# Designing a nanobody against a wheat rhodanese domain-containing protein

The target is a rhodanese domain-containing protein from Triticum aestivum.

Target sequence: MASAGKEEQVSATPTVDAGQARALLSSGGGGHAYLDVRLPVDFDKDHAAGAVNVPYYLAVTPQGKEKNPKFLEEVGARYGKEQHLVVACRTGVRSKLATADLVNAGYKNARSLQGGYVAFLQSAAADQQPAPQ

Starting nanobody, numbered sequentially along its chain: EVQLVESGGGVVQPGGSLRLSCAASGSISSMLMMAWYRQAPGKQRELVALILKSGGTNSADSVKGRFTISRVNAKDTVYLQMNSLRPEDTALYYCYMVSLRGRTYKTYWGQGTLVTVSS

Structure prediction before any mutation:
């Protein structure tokens, strides 16, 4: 029952597509930051250039998901409320939840990366020679 | 410069199986993502399946339960096991990889291998 309000809030959560995110993150000047909300074990294996990890869940198992109770505190230790954040997980589902929490906590410029880290890596194809039609 | 060469395509009847291979001319252990895309005549290229450096996989809904991506880093090769093939799976299948060199993302495409599913 309580999840219905959260789901509506999550669906209204601000988003950014992978191409826009790539352009914003590569413009320099440090105006946009990539906030990776995946598990640390996944982040440590590979991540977007310059990404900072603050996990939204501490564990994800078949029995359930253990939310990071310090998520907002850890983000606040790294960024002020005015920071432009591209919030990303693997495919975009977890990062919508994380972004909703951030917006509710006053992070006005947080946006969830549509399609997540996967879409971000797929968007790099635009930088290579076009494949035959 | 890494070159990708696909193989394993061919003609198969509906319900059949094929295994595609993508041999890289260099190490795949550092690639951030390895993937299979396909393009049917007159259609846009679409993702079929991917595997991240971390080992996580994702597949298009149309192939879930039928296609499995895997890799063997020691052989610098990525595979696509295709089971329960359907006529709509007919396409040119491309291997795709992404690496990060410093701050620059490098992408690699193969030439493609043709899969035809017909009765």
């Amino acid at each position: 029952m309580a999840s219905a309000g959260k789901e509506e809030q999550v669906s209204a959560t601000p988003t950014v597509d992978a191409g826009q995110a790539r352009a914003l993150l590569s413009s320099g000047g440090g105006g946009h930051a990539y906030l990776d909300v995946r598990l640390p074990v996944d982040f440590d294996k590979d991540h977007a250039a310059g990404a900072v990890n603050v996990p939204y869940y501490l564990a994800v198992t078949p029995q359930g998901k253990e939310k990071n109770p310090k998520f907002l505190e850890e983000v606040g230790a790294r960024y002020g409320k005015e920071q432009h954040l591209v919030v990303a997980c693997r495919t975009g589902v977890r990062s919508k939840l994380a972004t909703a929490d951030l917006v509710n906590a006053g992070y006005k410029n947080a946006r969830s990366l549509q399609g997540g880290y996967v879409a971000f890596l797929q968007s790099a194809a635009a930088d290579q020679q076009p494949a035959p039609q | 410069e890494v070159q990708l060469v696909e193989s394993g395509g061919g003609v198969v009847q509906p319900g059949g199986s094929l295994r595609l291979s993508c041999a890289a001319s260099g190490s795949i252990s550092s690639m951030l993502m390895m993937a299979w895309y396909r393009q049917a005549p007159g259609k846009q290229r679409e993702l079929v399946a991917l595997i991240l450096k971390s080992g996580g996989t994702n597949s298009a809904d149309s192939v879930k339960g039928r296609f499995t991506i895997s890799r063997v880093n020691a052989k610098d090769t990525v595979y696509l096991q295709m089971n329960s093939l359907r006529p709509e799976d007919t396409a040119l299948y491309y291997c795709y990889m992404v690496s990060l060199r410093g701050r620059t993302y490098k992408t690699y495409w193969g030439q493609g291998t043709l899969v035809t599913v017909s009765s």

Every structure and binding outcome described here is a computational prediction rather than a measurement.

1. What happens when the nanobody takes two mutations, Leu50 to Phe and Tyr96 to Leu? Leu50 in CDR2 grazes target Val118, while Tyr96 in CDR3 rests against target Ala125 and hydrogen-bonds to the backbone of Leu121. The modelled interface deteriorates. Phe50 meets Val118 more fully and Leu96 still reaches Ala125, but the hydrogen bond is gone. Either mutation could be responsible, and neither is kept.

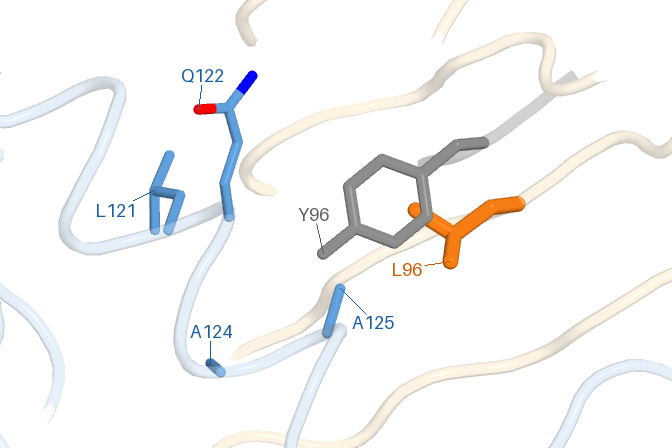
Tyr96 to Leu, with the old side chain in gray, the new one in orange, and target Leu121, Gln122, Ala124 and Ala125 in blue. Only one of the repeated predictions is pictured each time, with dashes for its possible hydrogen bonds; the discussion ignores those that don't recur across predictions.

2. How does the design respond to Ser54 to Gly? This CDR2 serine lies against target Lys45. The mutation is predicted to strengthen binding greatly, and this variant becomes the working design. The backbone of Gly54 now hydrogen-bonds to target Asp46. Lacking a side chain, glycine probably lets the loop adopt a shape that brings its main chain up to the target.

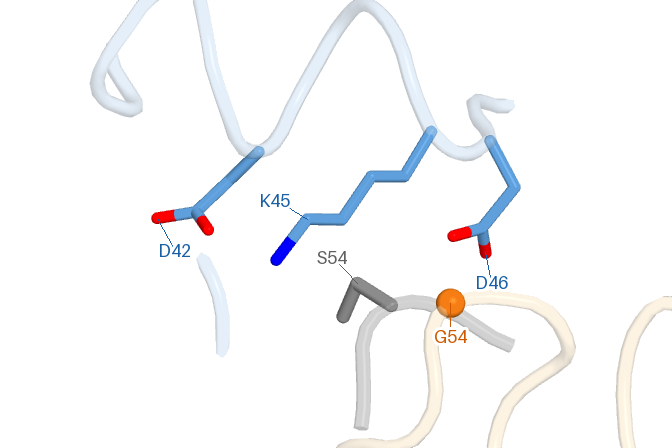
Ser54 to Gly beside target Asp42, Lys45 and Asp46.

3. What comes of pairing Asn58 to Gln with Tyr105 to Met? Asn58 in CDR2 hydrogen-bonds to target Arg90. Tyr105 in CDR3 touches target Phe120 and Leu121, hydrogen-bonds to the backbone of Ala49, and bonds through its own backbone to Gln128. The pair ranks far worse. Gln58 only skims the target, while Met105 keeps the hydrophobic contacts and reaches target Arg22. Both positions lose their hydrogen bonds, which may explain the drop.

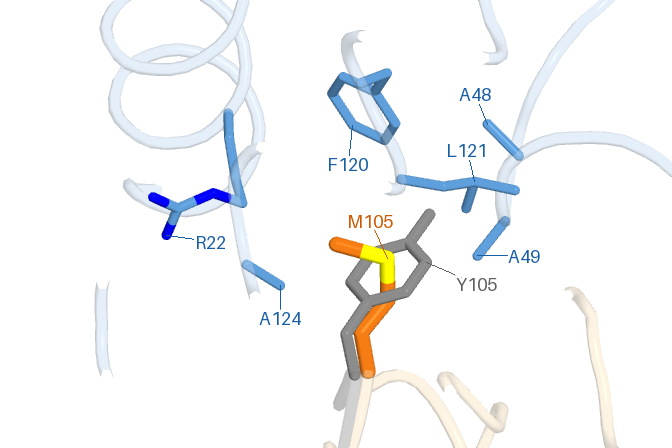
Tyr105 to Met among target Arg22, Ala49, Phe120 and Leu121.

4. Where do Met34 to Thr and Thr107 to Val lead? Met34 in CDR1 has no lasting contact with the target, and Thr107 in CDR3 sits against target Ala124 and Gln128. The modelled interaction gets stronger, so both mutations join the working design. Val107 has the same partners, and Thr34 still has no steady one, so the contacts do not explain the gain. A less polar valine may suit Ala124, or Thr34 may act indirectly.

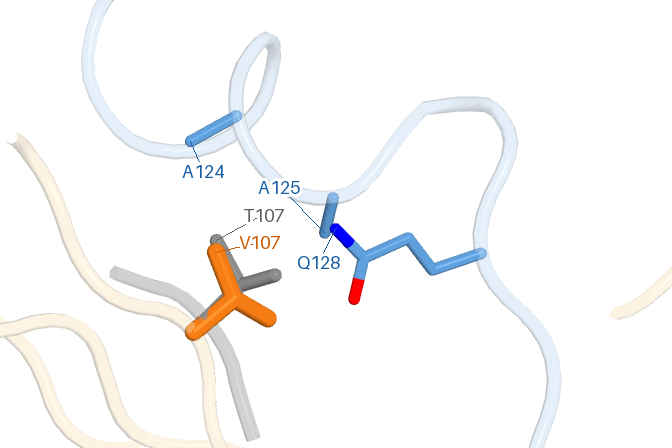
Thr107 to Val with target Ala124, Ala125 and Gln128.

5. What about Gly102 to Asn and Tyr105 to Arg, both in CDR3? Gly102 brushes target Ala49, while Tyr105 bonds to that residue's backbone and leans on target Phe120 and Leu121. The modelled interface deteriorates sharply. The nanobody can no longer be placed reliably, so its new contacts are unknown. A charged arginine plausibly fits poorly where an aromatic ring covered hydrophobic residues, though Asn102 may contribute.

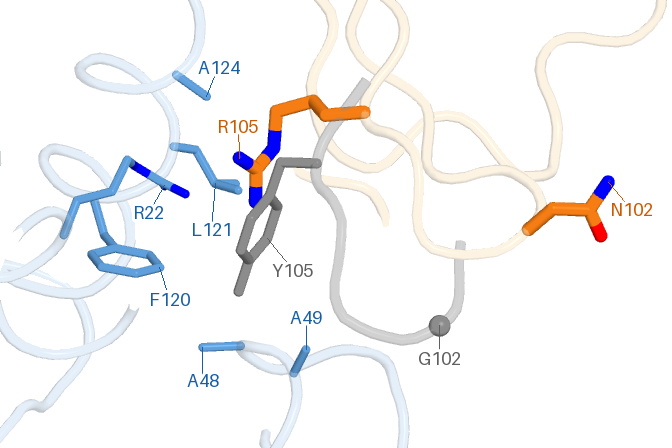
Tyr105 to Arg and Gly102 to Asn, with target Arg22, Ala49, Phe120 and Leu121.

6. How do Leu50 to Ile and Tyr96 to Lys fare? In the working design, Leu50 contacts target Val118, and Tyr96 still touches target Ala125 and bonds to the Leu121 backbone. This round is predicted to weaken binding. Ile50 adds target Gln122, and Lys96 bonds to that residue's backbone but leaves Ala125, as does the nanobody's framework Trp109. New contacts elsewhere apparently do not make up for poorer nonpolar cover of this helix.

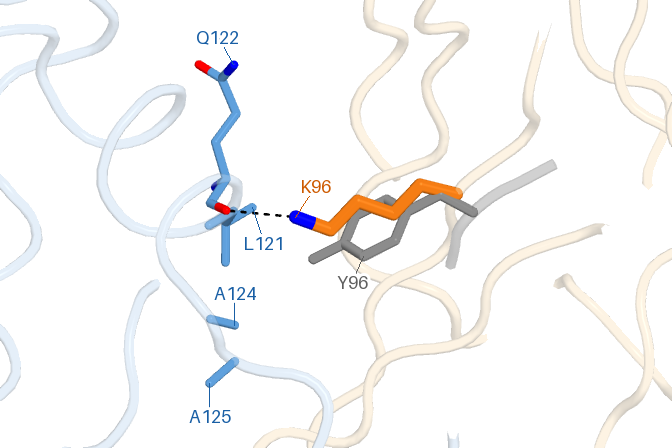
Tyr96 to Lys near target Leu121, Gln122, Ala124 and Ala125.

7. What is the effect of Leu50 to Arg with Asn58 to Arg? The leucine rests on target Val118, and the asparagine hydrogen-bonds to target Arg90. The design ranks far worse, and no dependable binding arrangement emerges. Charge is a likely cause, since one arginine would face a hydrophobic valine and the other a positive side chain.

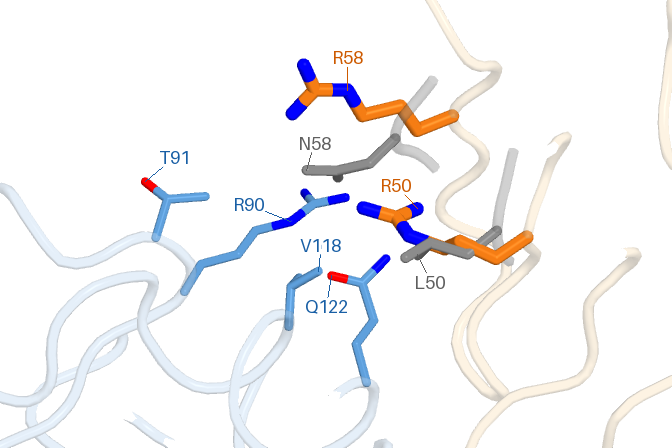
Leu50 to Arg and Asn58 to Arg, with target Arg90, Thr91, Val118 and Gln122.

8. What follows from Gly54 to Ala and Val98 to Ile? Gly54 makes its backbone hydrogen bond to target Asp46, and Val98 in CDR3 touches target Leu121. The modelled interaction gets weaker. Ile98 keeps its partner, but Ala54 loses the bond and lies against target Lys45, as the original serine did. Even a methyl group may be too much here, although Ile98 could share the blame.

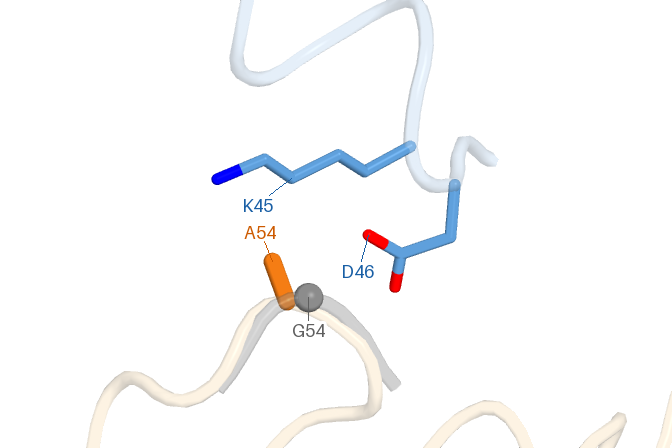
Gly54 to Ala next to target Lys45 and Asp46.

9. How does the interface take Gly102 to Asn together with Val107 to Arg? Gly102 makes glancing contact with target Ala49, and Val107 nestles against target Ala124 and Gln128. Predicted binding weakens greatly. Asn102 finds no stable partner, Arg107 ends up near target Arg22, and nanobody Trp109 comes away from target Ala125. Repulsion between the arginines probably contributes.

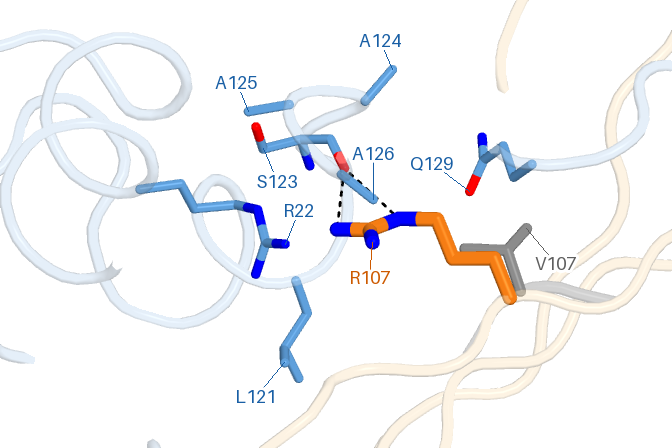
Val107 to Arg amid target residues including Arg22, Ala124, Ala125 and Gln129.

10. What do Leu32 to Trp and Tyr96 to Phe do? Leu32 in CDR1 lies against target Leu121, while Tyr96 bonds to that residue's backbone and touches target Ala125. The result ranks far below the working design, and the nanobody's placement becomes uncertain. Tryptophan may be too bulky beside Leu121, and phenylalanine lacks tyrosine's hydrogen-bonding hydroxyl, but this round cannot separate the two effects.

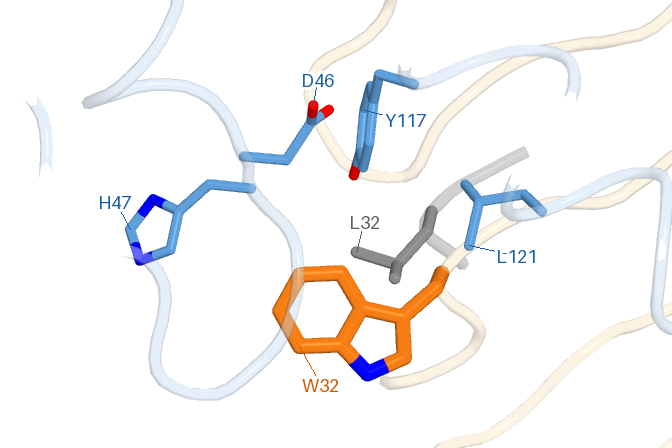
Leu32 to Trp with target Asp46, His47, Tyr117 and Leu121.

11. What if Gly54 to Ser comes with Leu100 to Gln? Gly54 bonds through its backbone to target Asp46, and Leu100 in CDR3 covers target Ala49. The modelled interface deteriorates severely. Ser54 touches target Lys45 and still hydrogen-bonds to Asp46, though no longer through its backbone. Gln100 stays on Ala49, and nanobody Trp109 loses target Ala125. Undoing the gain from round 2 is the likely cost, perhaps compounded by a polar glutamine against alanine.

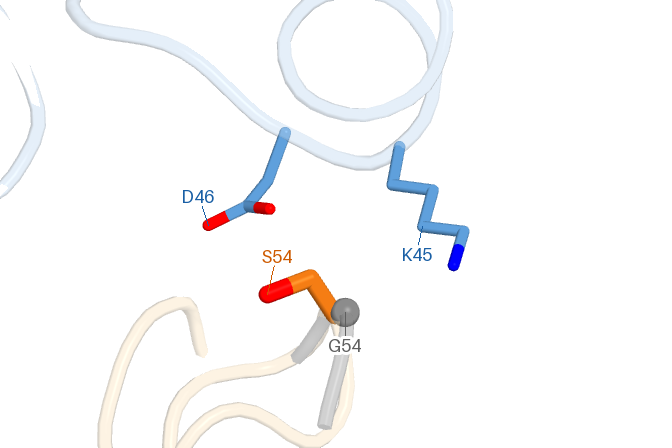
Gly54 to Ser alongside target Lys45 and Asp46.

12. What does Leu32 to Met do on its own? The leucine's partner is target Leu121. Predicted binding is essentially unchanged, and the working design keeps Leu32. Met32 holds on to Leu121 and also reaches target Asp46. A flexible hydrophobic residue of similar size seems acceptable here, but an added contact need not bring a benefit.

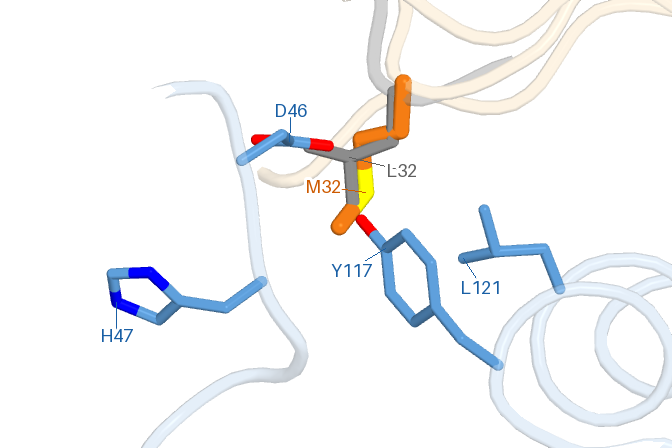
Leu32 to Met near target Asp46, His47, Tyr117 and Leu121.

13. How do Asn58 to Arg and Val107 to Asp play out? Asn58 hydrogen-bonds to target Arg90, and Val107 contacts target Ala124 and Gln128. This variant ranks worse. Asp107 gains a hydrogen bond to Gln128, but Arg58 gives up Arg90 and merely grazes target Thr91 and Val118. Nanobody Tyr96 also loses its bond to target Leu121. The new bond seemingly cannot offset those losses or the cost of a charge beside Ala124.

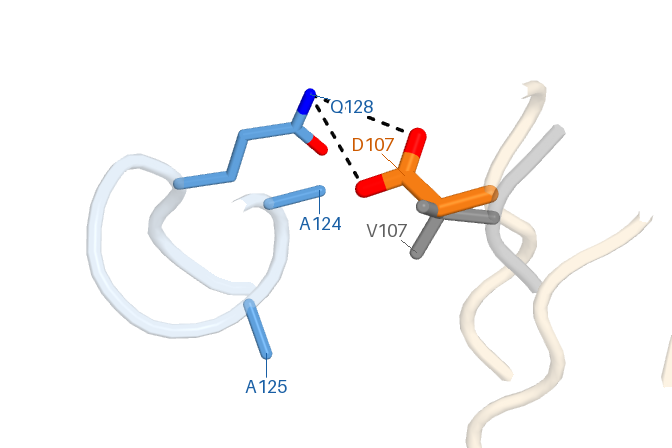
Val107 to Asp beside target Ala124, Ala125 and Gln128.

14. What results from Gly56 to Tyr and Tyr96 to Met? Gly56 in CDR2 hardly reaches target Arg90, while Tyr96 touches target Ala125 and bonds to the Leu121 backbone. The modelled interface improves, and both mutations are carried forward. Tyr56 lies against target Arg90 and Val118, and Met96 retains Ala125. The bond to Leu121 disappears, as do those from nanobody Thr57 and Asn58 to Arg90. The new ring's broad surface may outweigh these losses, but neither mutation is tested alone.

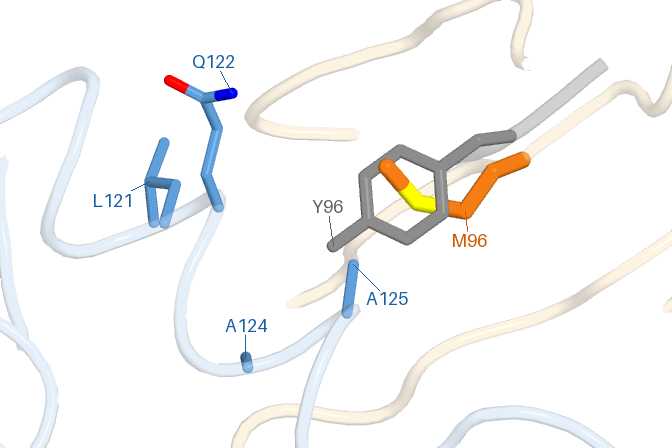
Tyr96 to Met with target Leu121, Gln122, Ala124 and Ala125.

15. What happens with Lys53 to Asp and Tyr105 to Met? Lys53 in CDR2 rests against target Asp46, while Tyr105 contacts target Phe120 and Leu121 and hydrogen-bonds with Ala49 and Gln128. The modelled interaction gets much weaker. Asp53 puts a negative charge beside Asp46. Met105 adds contact with target Arg22 and Ala124 but loses the hydrogen bonds, and nanobody Met96 leaves target Ala125. Repulsion and the missing bonds probably both matter.

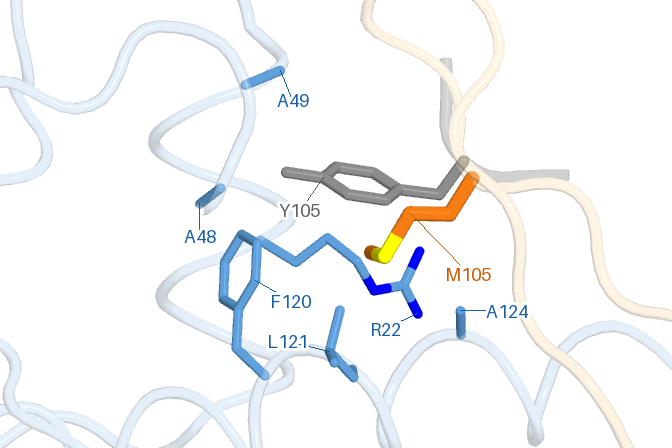
Tyr105 to Met surrounded by target Arg22, Ala49, Phe120, Leu121 and Ala124.

The best design overall comes from round 14 and carries Met34 to Thr, Ser54 to Gly, Gly56 to Tyr, Tyr96 to Met and Thr107 to Val. It ranks far better than the starting nanobody, and its interface is predicted with confidence.

Final sequence: EVQLVESGGGVVQPGGSLRLSCAASGSISSMLMTAWYRQAPGKQRELVALILKGGYTNSADSVKGRFTISRVNAKDTVYLQMNSLRPEDTALYYCMMVSLRGRTYKVYWGQGTLVTVSS

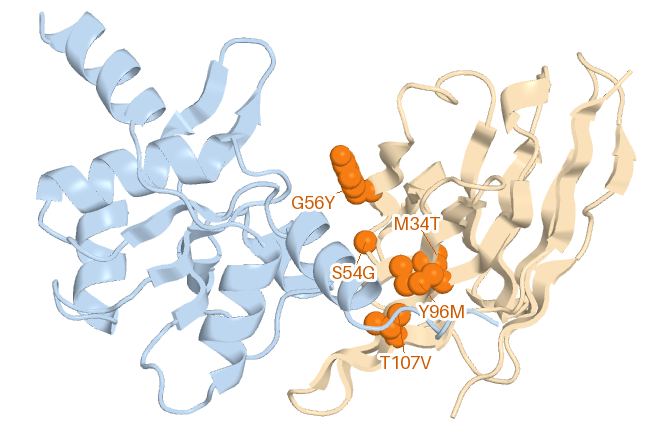
The whole final complex, with the target in pale blue, the nanobody in pale orange, and side chains that differ from the start as orange spheres.

So what does this target want from a binder? The predictions favor largely nonpolar cover for its helix from Tyr117 to Ala125, supplied by nanobody Leu32, Met33, Leu50, Leu52, Met96, Val107 and Trp109. Position 32 takes leucine or methionine about equally well, and position 96 can do without its hydrogen bond, at least as methionine alongside Tyr56.

At the target's loops, the predictions favor glycine at nanobody position 54, the only mutation to bring a gain by itself. They also favor designs with Lys53 beside target Asp46, Leu100 on target Ala49, and an aromatic Tyr56 across target Arg90 and Val118. Nanobody Tyr105 links loop and helix, bonding to target Ala49 while covering Phe120 and Leu121, and every design that replaces it ranks far worse.

The changes to avoid are less certain, because each comes paired with another mutation. The predictions disfavor designs that put like charges together, as with nanobody Asp53 near target Asp46 or nanobody Arg107 near target Arg22. They also go against designs with a side chain at nanobody position 54, a bulky tryptophan at 32, or a charged residue facing the helix at 50, 96, 105 or 107.